Biochemist: The target is a DUF4192 domain-containing protein from Cerasicoccus.

Target sequence: MAWAMSPEEITATLDRPQGLVLKNRAPLSGKAMGIIDGKLIFRSQRGGGTLDYRYALGEIERLQFPGNEVAFASNELLGAGQDEEALPLMRALYEQRKDYLALLTIGEQAYFARYAELEFKLGDPYAGLGAGLSLLPAIQDPQLKRTVDDLVLLGYYRLPLKQNTRQLANDWIANHEPYGPSALGYYVLGRMEFDQDNYESALWRTLEPVALSSQFPMDYLDYCYALAIAACVELENETEEQSLRQEMAQRGIAWPNIDDLAAYQEPAANPLKTEPTKP

Starting minibinder sequence: MNERFEELIEKLYEYLNPEARAVLEEIEDIVKNRYPIFLSLPSEESADAFVKLLRKIIRIAAELSDPEFADKLAEIYEEMAEVFLEEWRRRR

A model of the two together, with the target as the first chain:
């Protein structure tokens, strides 16, 4: 892609009028001015002036924003593997729409879930987590909600936040039973135990999703396998270690890219105590 | 693995339609491999985790089976859990 939108073109595109689509009335053109006390304030022009209309959220089918050109440009960059170049475009659209996420389509919500993931990975991880937190109450689609729940849990685990990550992971598991498409909560709990040298607990927490995954494929299953194997190594349980390695290979599950678990990838001459325990 | 536990697994097949049987066959080998691991772990929490795993397996089987057999499947689960816990206690 040889052409990119200038900042001035982006600003001009995003300043165009918005559309308010109502369930039982004609649509309006104007600008969303916020949501106050459960009502959308929508500024529209009529006659020789502007008026602020108030609509209960239940009256609204959706809110339409200008900027399809910006979204299209970002999607072309993503398709070309240029994630770092796509991110600023996605951020501009998010900033435009972040207060109205519940009034967007499932496709738009998925686009912003992708934005949150990229912002977390490549940009400001706190902003990425914040976007995930803003999306959760807006999303109705169960599959998309679970994807965003994973992002939020991962954000709390990786970032130095005051939140009780153990309780969040337990709540995550309780809210997603029976098994959904992700094993992340089990990994997070197991990893917290592993980091405190509680290898037995790390092992049994990660064995559950590993046992059930043949029927319900799960994201982060590779994380659970790697941690279970690492726990077996530290417990000097060679029989179970080799059984899990064989099972992982048999299922075609590649070792995850987790730096401090890399030492456990190979059945090694001395994996015990190869990584010092942090105070 | 405990012979009674194996008998209970085979008993589950009596109440499963062909789709549910295929699912249980895929899970069965993994569960058999997990049984000795959980028996070797000394904490009561680890034993409870295996019992929870069994409950989830039975829930999966019940969701794929005729609803009229749900009580029977739950009864088999209760017995499987009891057999495992008895052996776990003895091994400690």
């Amino acid at each position: 892609m040889a052409w990119a939108m200038s900042p001035e073109e982006i600003t001009a595109t995003l300043d165009r009028p918005q559309g308010l689509v109502l369930k039982n009335r004609a649509p309006l053109s104007g600008k969303a001015m916020g949501i106050i006390d459960g009502k959308l304030i929508f500024r529209s022009q009529r006659g020789g002036g502007t008026l602020d209309y108030r609509y209960a959220l239940g009256e609204i089918e959706r809110l339409q924003f200008p900027g399809n050109e910006v979204a299209f440009a970002s999607n072309e960059l993503l398709g070309a593997g240029q994630d770092e170049e796509a991110l600023p475009l996605m951020r501009a659209l998010y900033e435009q729409r972040k207060d109205y996420l519940a009034l967007l389509t499932i496709g738009e919500q998925a686009y912003f879930a992708r934005y949150a993931e990229l912002e977390f990975k490549l940009g400001d991880p706190y902003a990425g987590l914040g976007a995930g937190l803003s999306l959760l109450p807006a999303i109705q689609d169960p599959q998309l909600k679970r994807t965003v729940d994973d992002l939020v849990l991962l954000g709390y685990y990786r970032l130095p936040l005051k939140q009780n990550t153990r309780q969040l992971a337990n709540d995550w598991i309780a809210n997603h039973e029976p098994y959904g498409p992700s094993a992340l909560g089990y990994y997070v709990l197991g990893r917290m135990e592993f980091d405190q040298d509680n290898y037995e607990s790390a092992l049994w927490r990660t064995l559950e999703p590993v046992a059930l995954s043949s029927q319900f494929p799960m994201d982060y299953l590779d994380y659970c396998y790697a941690l279970a194997i690492a726990a077996c190594v530290e417990l000097e349980n060679e029989t179970e270690e080799q059984s899990l390695r064989q099972e992982m290979a048999q299922r075609g599950i590649a070792w995850p890219n987790i730096d401090d678990l890399a030492a456990y990838q190979e059945p090694a001459a001395n994996p015990l105590k190869t990584e010092p325990t942090k105070p | 693995m405990n012979e009674r536990f194996e008998e209970l697994i085979e008993k589950l097949y009596e109440y499963l339609n062909p789709e549910a049987r295929a699912v249980l066959e895929e899970i069965e080998d993994i569960v058999k491999n997990r049984y000795p691991i959980f028996l070797s772990l000394p904490s009561e929490e680890s034993a409870d985790a295996f019992v929870k795993l069994l409950r989830k397996i039975i829930r999966i089987a019940a969701e794929l089976s005729d609803p009229e057999f749900a009580d029977k499947l739950a009864e088999i689960y209760e017995e499987m859990a009891e057999v495992f816990l008895e052996e776990w206690r003895r091994r400690r």

Structural biologist: Every structure and binding outcome discussed here comes from computational prediction, not measurement.

Biochemist: What does p.Arg34Asn do in the binder's second helix?

Structural biologist: Predicted binding is greatly reduced, so the starting design remains the running best. Arg34 lies against the target's Leu207 and forms a salt bridge with its Glu247. The variant cannot be placed reliably, but asparagine may simply be too short to reach that surface.

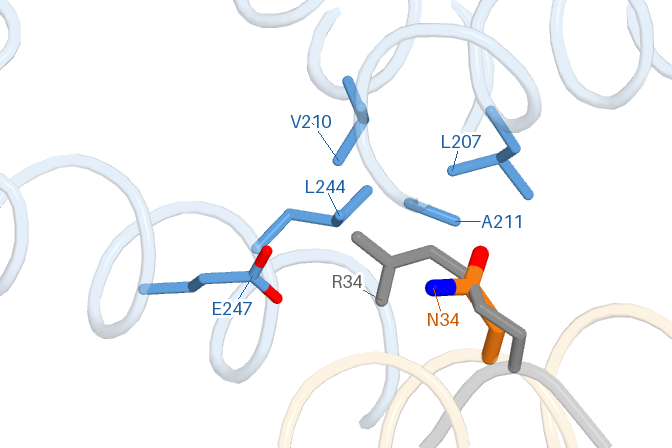
The binder's p.Arg34Asn, with the old side chain gray, the new one orange, and target Leu207, Val210, Ala211, Leu244 and Glu247 blue. Only one of the repeated predictions is pictured each time, with dashes for its possible hydrogen bonds; the text counts only contacts that most of the models share.

Biochemist: How about p.Leu41Lys in the loop after that helix, with p.Arg59Tyr in the third helix?

Structural biologist: The pair comes out behind in the prediction and is dropped. Originally, Leu41 touches target Glu200, and Arg59 touches target Pro178. A lysine might seem a good partner for that glutamate, but the new binding arrangement is uncertain, and neither change can be blamed alone.

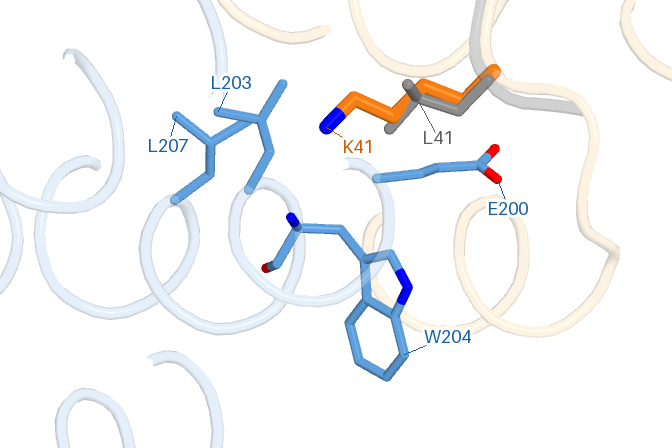
The p.Leu41Lys change near target Glu200, Leu203, Trp204 and Leu207, with the variant overlaid on the earlier pose.

Biochemist: And p.Phe38Ala with p.Phe69Asn?

Structural biologist: That is a large predicted loss, and neither is kept. Phe38, in the second helix, rests against target Trp204 and Leu207, while Phe69, in the fourth, has no consistent target contact. No dependable placement emerges. Removing the rings could cost both hydrophobic contact at the interface and support for the binder's own fold.

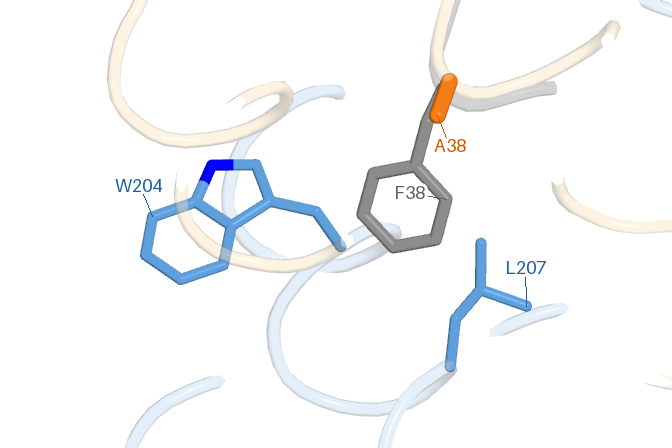
The p.Phe38Ala change beside target Trp204 and Leu207, with the variant superimposed on the earlier pose.

Biochemist: What happens with p.Val23Arg and p.Ile30Arg, both in the second helix?

Structural biologist: Predicted binding is greatly improved, and this design becomes the running best. Where Val23 touches target Gln215, Arg23 hydrogen-bonds to the backbone of target Leu212. Ile30 meets only target Ala211. Arg30 keeps that contact, hydrogen-bonds to the target backbone at Val210, Ala211 and Ser213, and reaches its Glu247 and Arg251, despite the latter's like charge.

A target helix ends here, and the exposed carbonyls at such an end plausibly suit arginine's hydrogen-bond donors. Binder Glu26 also gains a hydrogen bond to the backbone of target Gln215, and binder Ser40 bonds to target Asn237. This design alone cannot divide the credit between the changes.

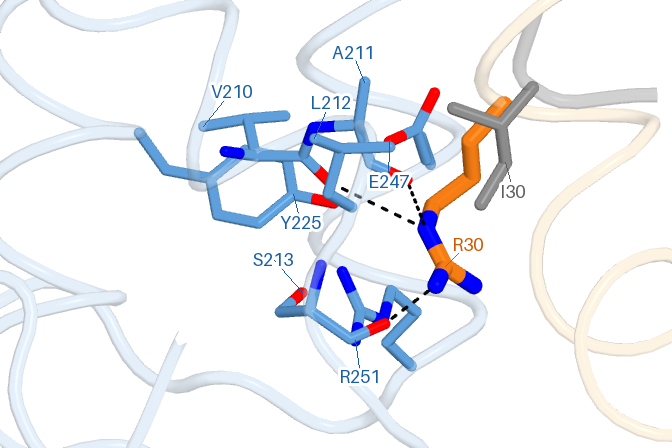
The p.Ile30Arg change among target Val210, Ala211, Leu212, Ser213, Tyr225, Glu247 and Arg251.

Biochemist: Suppose p.Arg30Ile is combined with p.Lys56Leu in the third helix.

Structural biologist: The modelled interaction gets much weaker, so the running best stands. Isoleucine cannot make Arg30's side-chain hydrogen bonds. Lys56 lies along target Glu208 and Leu212, forming a salt bridge with the glutamate that leucine cannot replace. Either loss could matter, though the variant's contacts are too uncertain to describe.

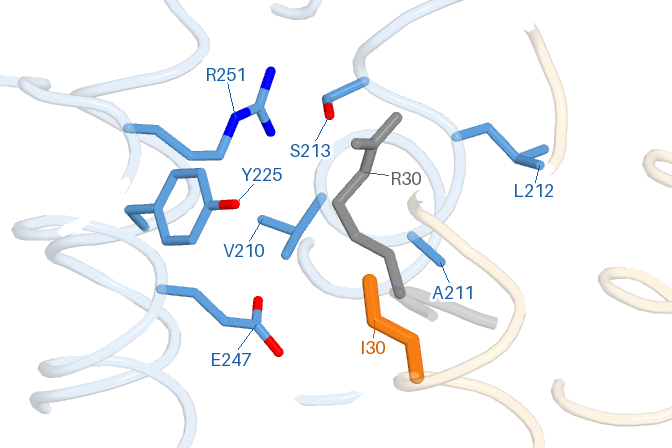
The p.Arg30Ile change with target Val210, Ala211, Leu212, Ser213, Tyr225, Glu247 and Arg251.

Biochemist: What about p.Arg59Lys?

Structural biologist: Predicted binding is essentially unchanged, and the change is not carried forward. In the running best, Arg59 forms a salt bridge with target Glu177, which lysine only grazes. A few contacts shift elsewhere, but the result suggests that this bridge adds little.

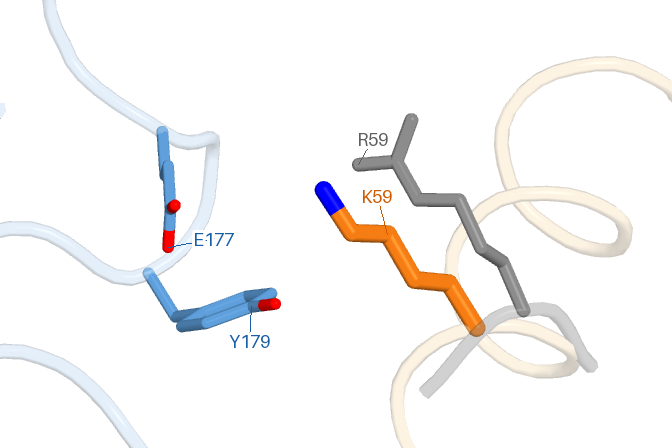
The p.Arg59Lys change near target Glu177 and Tyr179.

Biochemist: How does p.Arg30His fare?

Structural biologist: It comes out behind in the prediction, so Arg30 stays. Histidine still touches target Ala211, Glu247 and Arg251, and even hydrogen-bonds to Glu247, but the bonds to the target backbone disappear. I infer that reaching that backbone matters more than merely occupying the site.

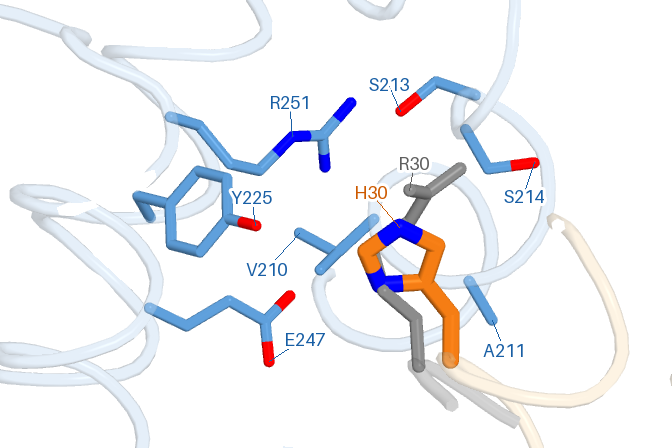
The p.Arg30His change amid target Val210, Ala211, Ser213, Ser214, Tyr225, Glu247 and Arg251.

Biochemist: And p.Lys56Tyr?

Structural biologist: It is predicted to destabilize the complex severely and is set aside. The binder shifts on the target, and Tyr56 meets target Leu207, Ala211 and Glu240 in place of lysine's partners, Glu208 and Leu212. Binder Leu41 also loses target Leu203, and binder Ile57 loses target Leu212. Lysine's slim chain and charged tip probably help hold the binder in register, as a bulky neutral ring cannot.

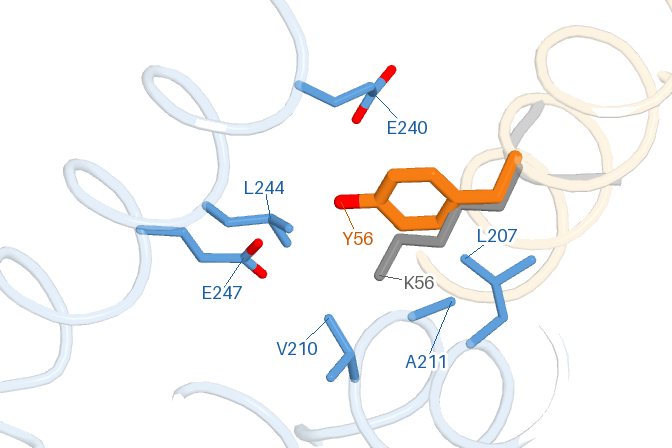
The p.Lys56Tyr change with target Leu207, Val210, Ala211, Glu240, Leu244 and Glu247, the earlier binder overlaid on the variant's pose.

Biochemist: What comes of p.Arg30Tyr with p.Ile37Arg?

Structural biologist: A large predicted loss, leaving the running best as it is. Besides giving up Arg30's backbone bonds, this design replaces Ile37, which nestles against target Leu203, Leu207, Glu240 and Leu244 from the second helix. That mostly hydrophobic patch may tolerate a charge poorly, but there is no trustworthy placement, and the changes are not separated.

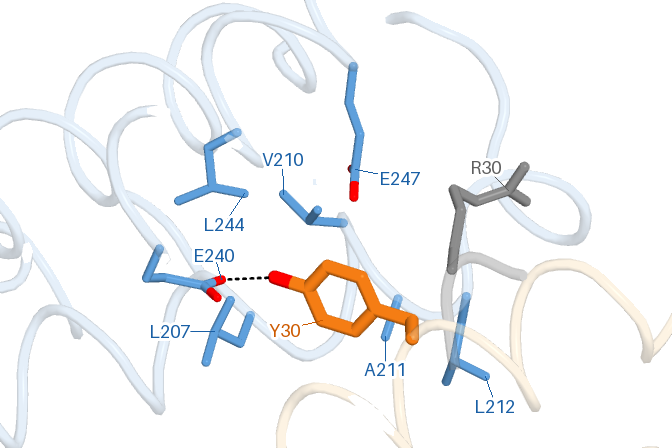
The p.Arg30Tyr change with target Leu207, Val210, Ala211, Leu212, Glu240, Leu244 and Glu247.

Biochemist: What does p.Arg30Pro do by itself?

Structural biologist: Predicted binding is reduced, and arginine is again retained. Proline just brushes target Ala211 and Glu247, with none of arginine's hydrogen bonds. It may also strain the binder's helix, although the missing backbone bonds would account for both this result and histidine's.

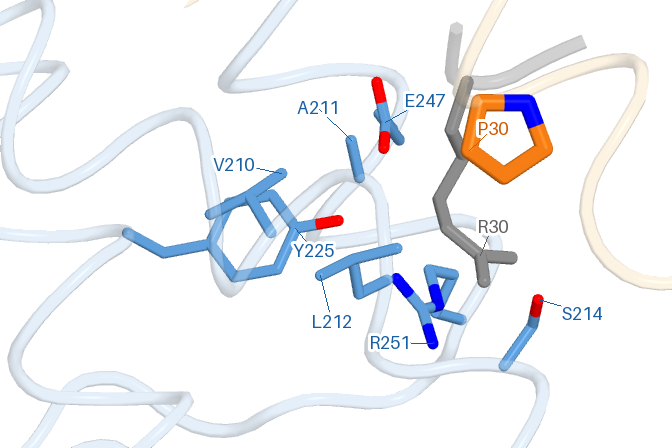
The p.Arg30Pro change facing target Val210, Ala211, Leu212, Ser214, Tyr225, Glu247 and Arg251.

Biochemist: How about p.Arg59Asn?

Structural biologist: This design comes out ahead in the prediction and becomes the running best. The salt bridge to target Glu177 goes, and Asn59 makes no lasting target contact, while binder Arg23 gains a contact with target Tyr179. The bridge again looks dispensable, but the contacts do not clearly explain the gain.

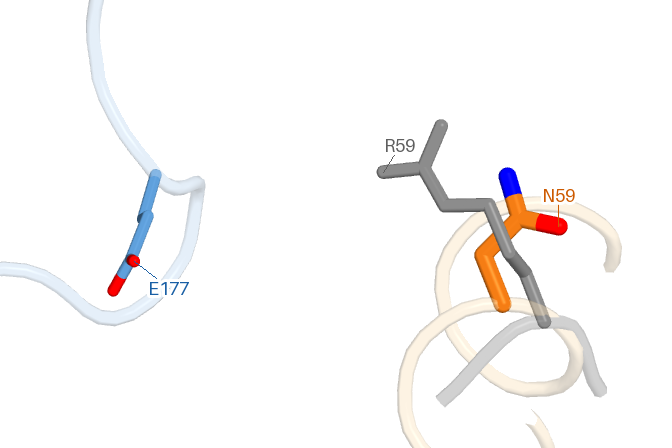
The p.Arg59Asn change and target Glu177.

Biochemist: What follows from p.Arg23Met with p.Glu26Gln?

Structural biologist: The modelled interaction gets weaker, so both are discarded. Met23 loses arginine's hold on target Tyr179 and the Leu212 backbone, finding no regular partner. Glu26 lies against target Ser214 and Gln215 and hydrogen-bonds to the latter's backbone, whereas Gln26 only skims them. Binder Ile27 also loses target Leu212. This stretch of the second helix seems to loosen, through either change or both.

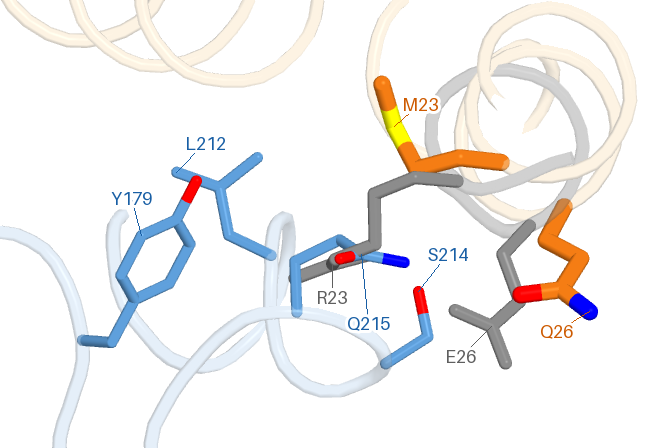
The p.Arg23Met and p.Glu26Gln changes near target Tyr179, Leu212, Ser214 and Gln215.

Biochemist: And p.Arg34Gln?

Structural biologist: It is predicted to stabilize the complex and joins the running best. Glutamine gives up the salt bridge to target Glu247 and the contact with target Ala211, but stays against target Leu207 and hydrogen-bonds to its backbone. Binder Arg23 loses its contact with target Tyr179. Glutamine is one methylene longer than asparagine, so reach may matter more than charge here, though the asparagine variant has a different background.

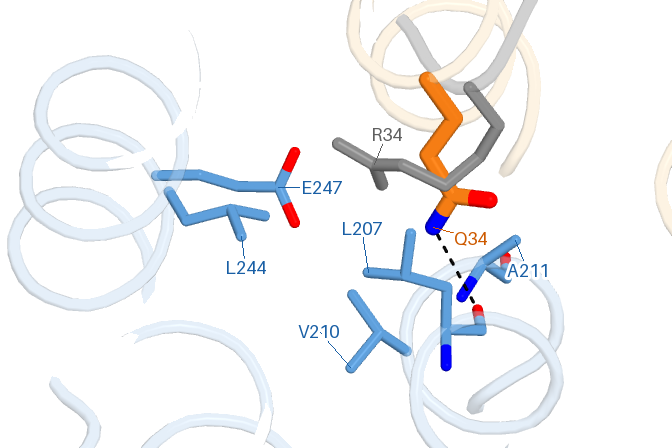
The p.Arg34Gln change beside target Leu207, Val210, Ala211, Leu244 and Glu247.

Biochemist: What about p.Ala61Leu in the third helix?

Structural biologist: Predicted binding is about the same, so alanine stays. Neither side chain consistently touches the target, which probably explains why the extra bulk brings nothing. Binder Ser46 loses a contact with target Glu200 at no evident cost.

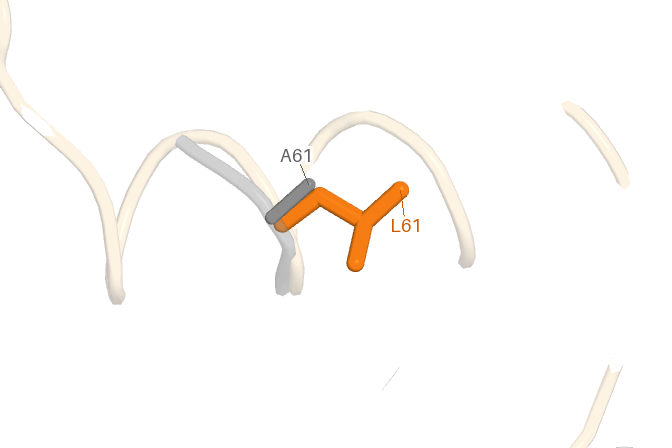
The p.Ala61Leu change, with no target residue near enough to draw.

Biochemist: Which design is best overall?

Structural biologist: The one carrying p.Val23Arg, p.Ile30Arg, p.Arg34Gln and p.Arg59Asn. Its predicted binding is greatly improved over the start, and its interface is modelled with confidence.

Its sequence: MNERFEELIEKLYEYLNPEARARLEEIEDRVKNQYPIFLSLPSEESADAFVKLLRKIINIAAELSDPEFADKLAEIYEEMAEVFLEEWRRRR

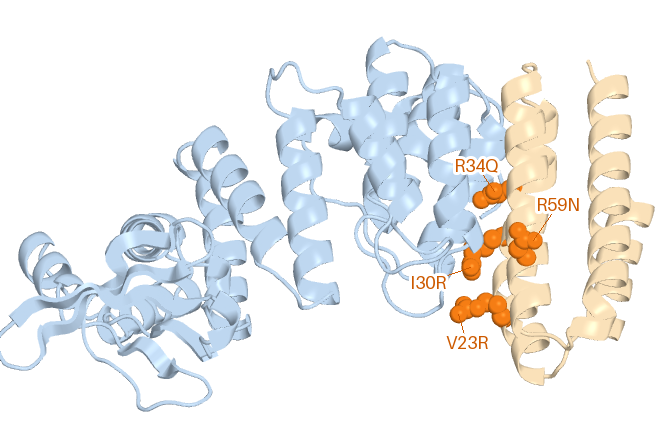
The whole final complex, with the target pale blue, the binder pale orange, and side chains that differ from the start as orange spheres.

Biochemist: So what does this target want from a binder?

Structural biologist: The predictions favor side chains that hydrogen-bond to the target's backbone: arginine at binder position 30 for target Val210, Ala211 and Ser213, and glutamine at 34 for target Leu207. They also favor lysine at 56, paired with target Glu208. Binder Arg23 and Glu26 appear useful, as do hydrophobic Ile37, Phe38 and Leu41 over the target's Leu203, Trp204 and Leu207, but that evidence comes from paired changes.

Not every salt bridge earns its place, since neutral glutamine at binder position 34 and asparagine at 59 are both preferred to arginine. The predictions argue against shorter or ring-shaped residues at 30, asparagine at 34 and tyrosine at 56, and, more tentatively, against shrinking or charging the binder's hydrophobic patch.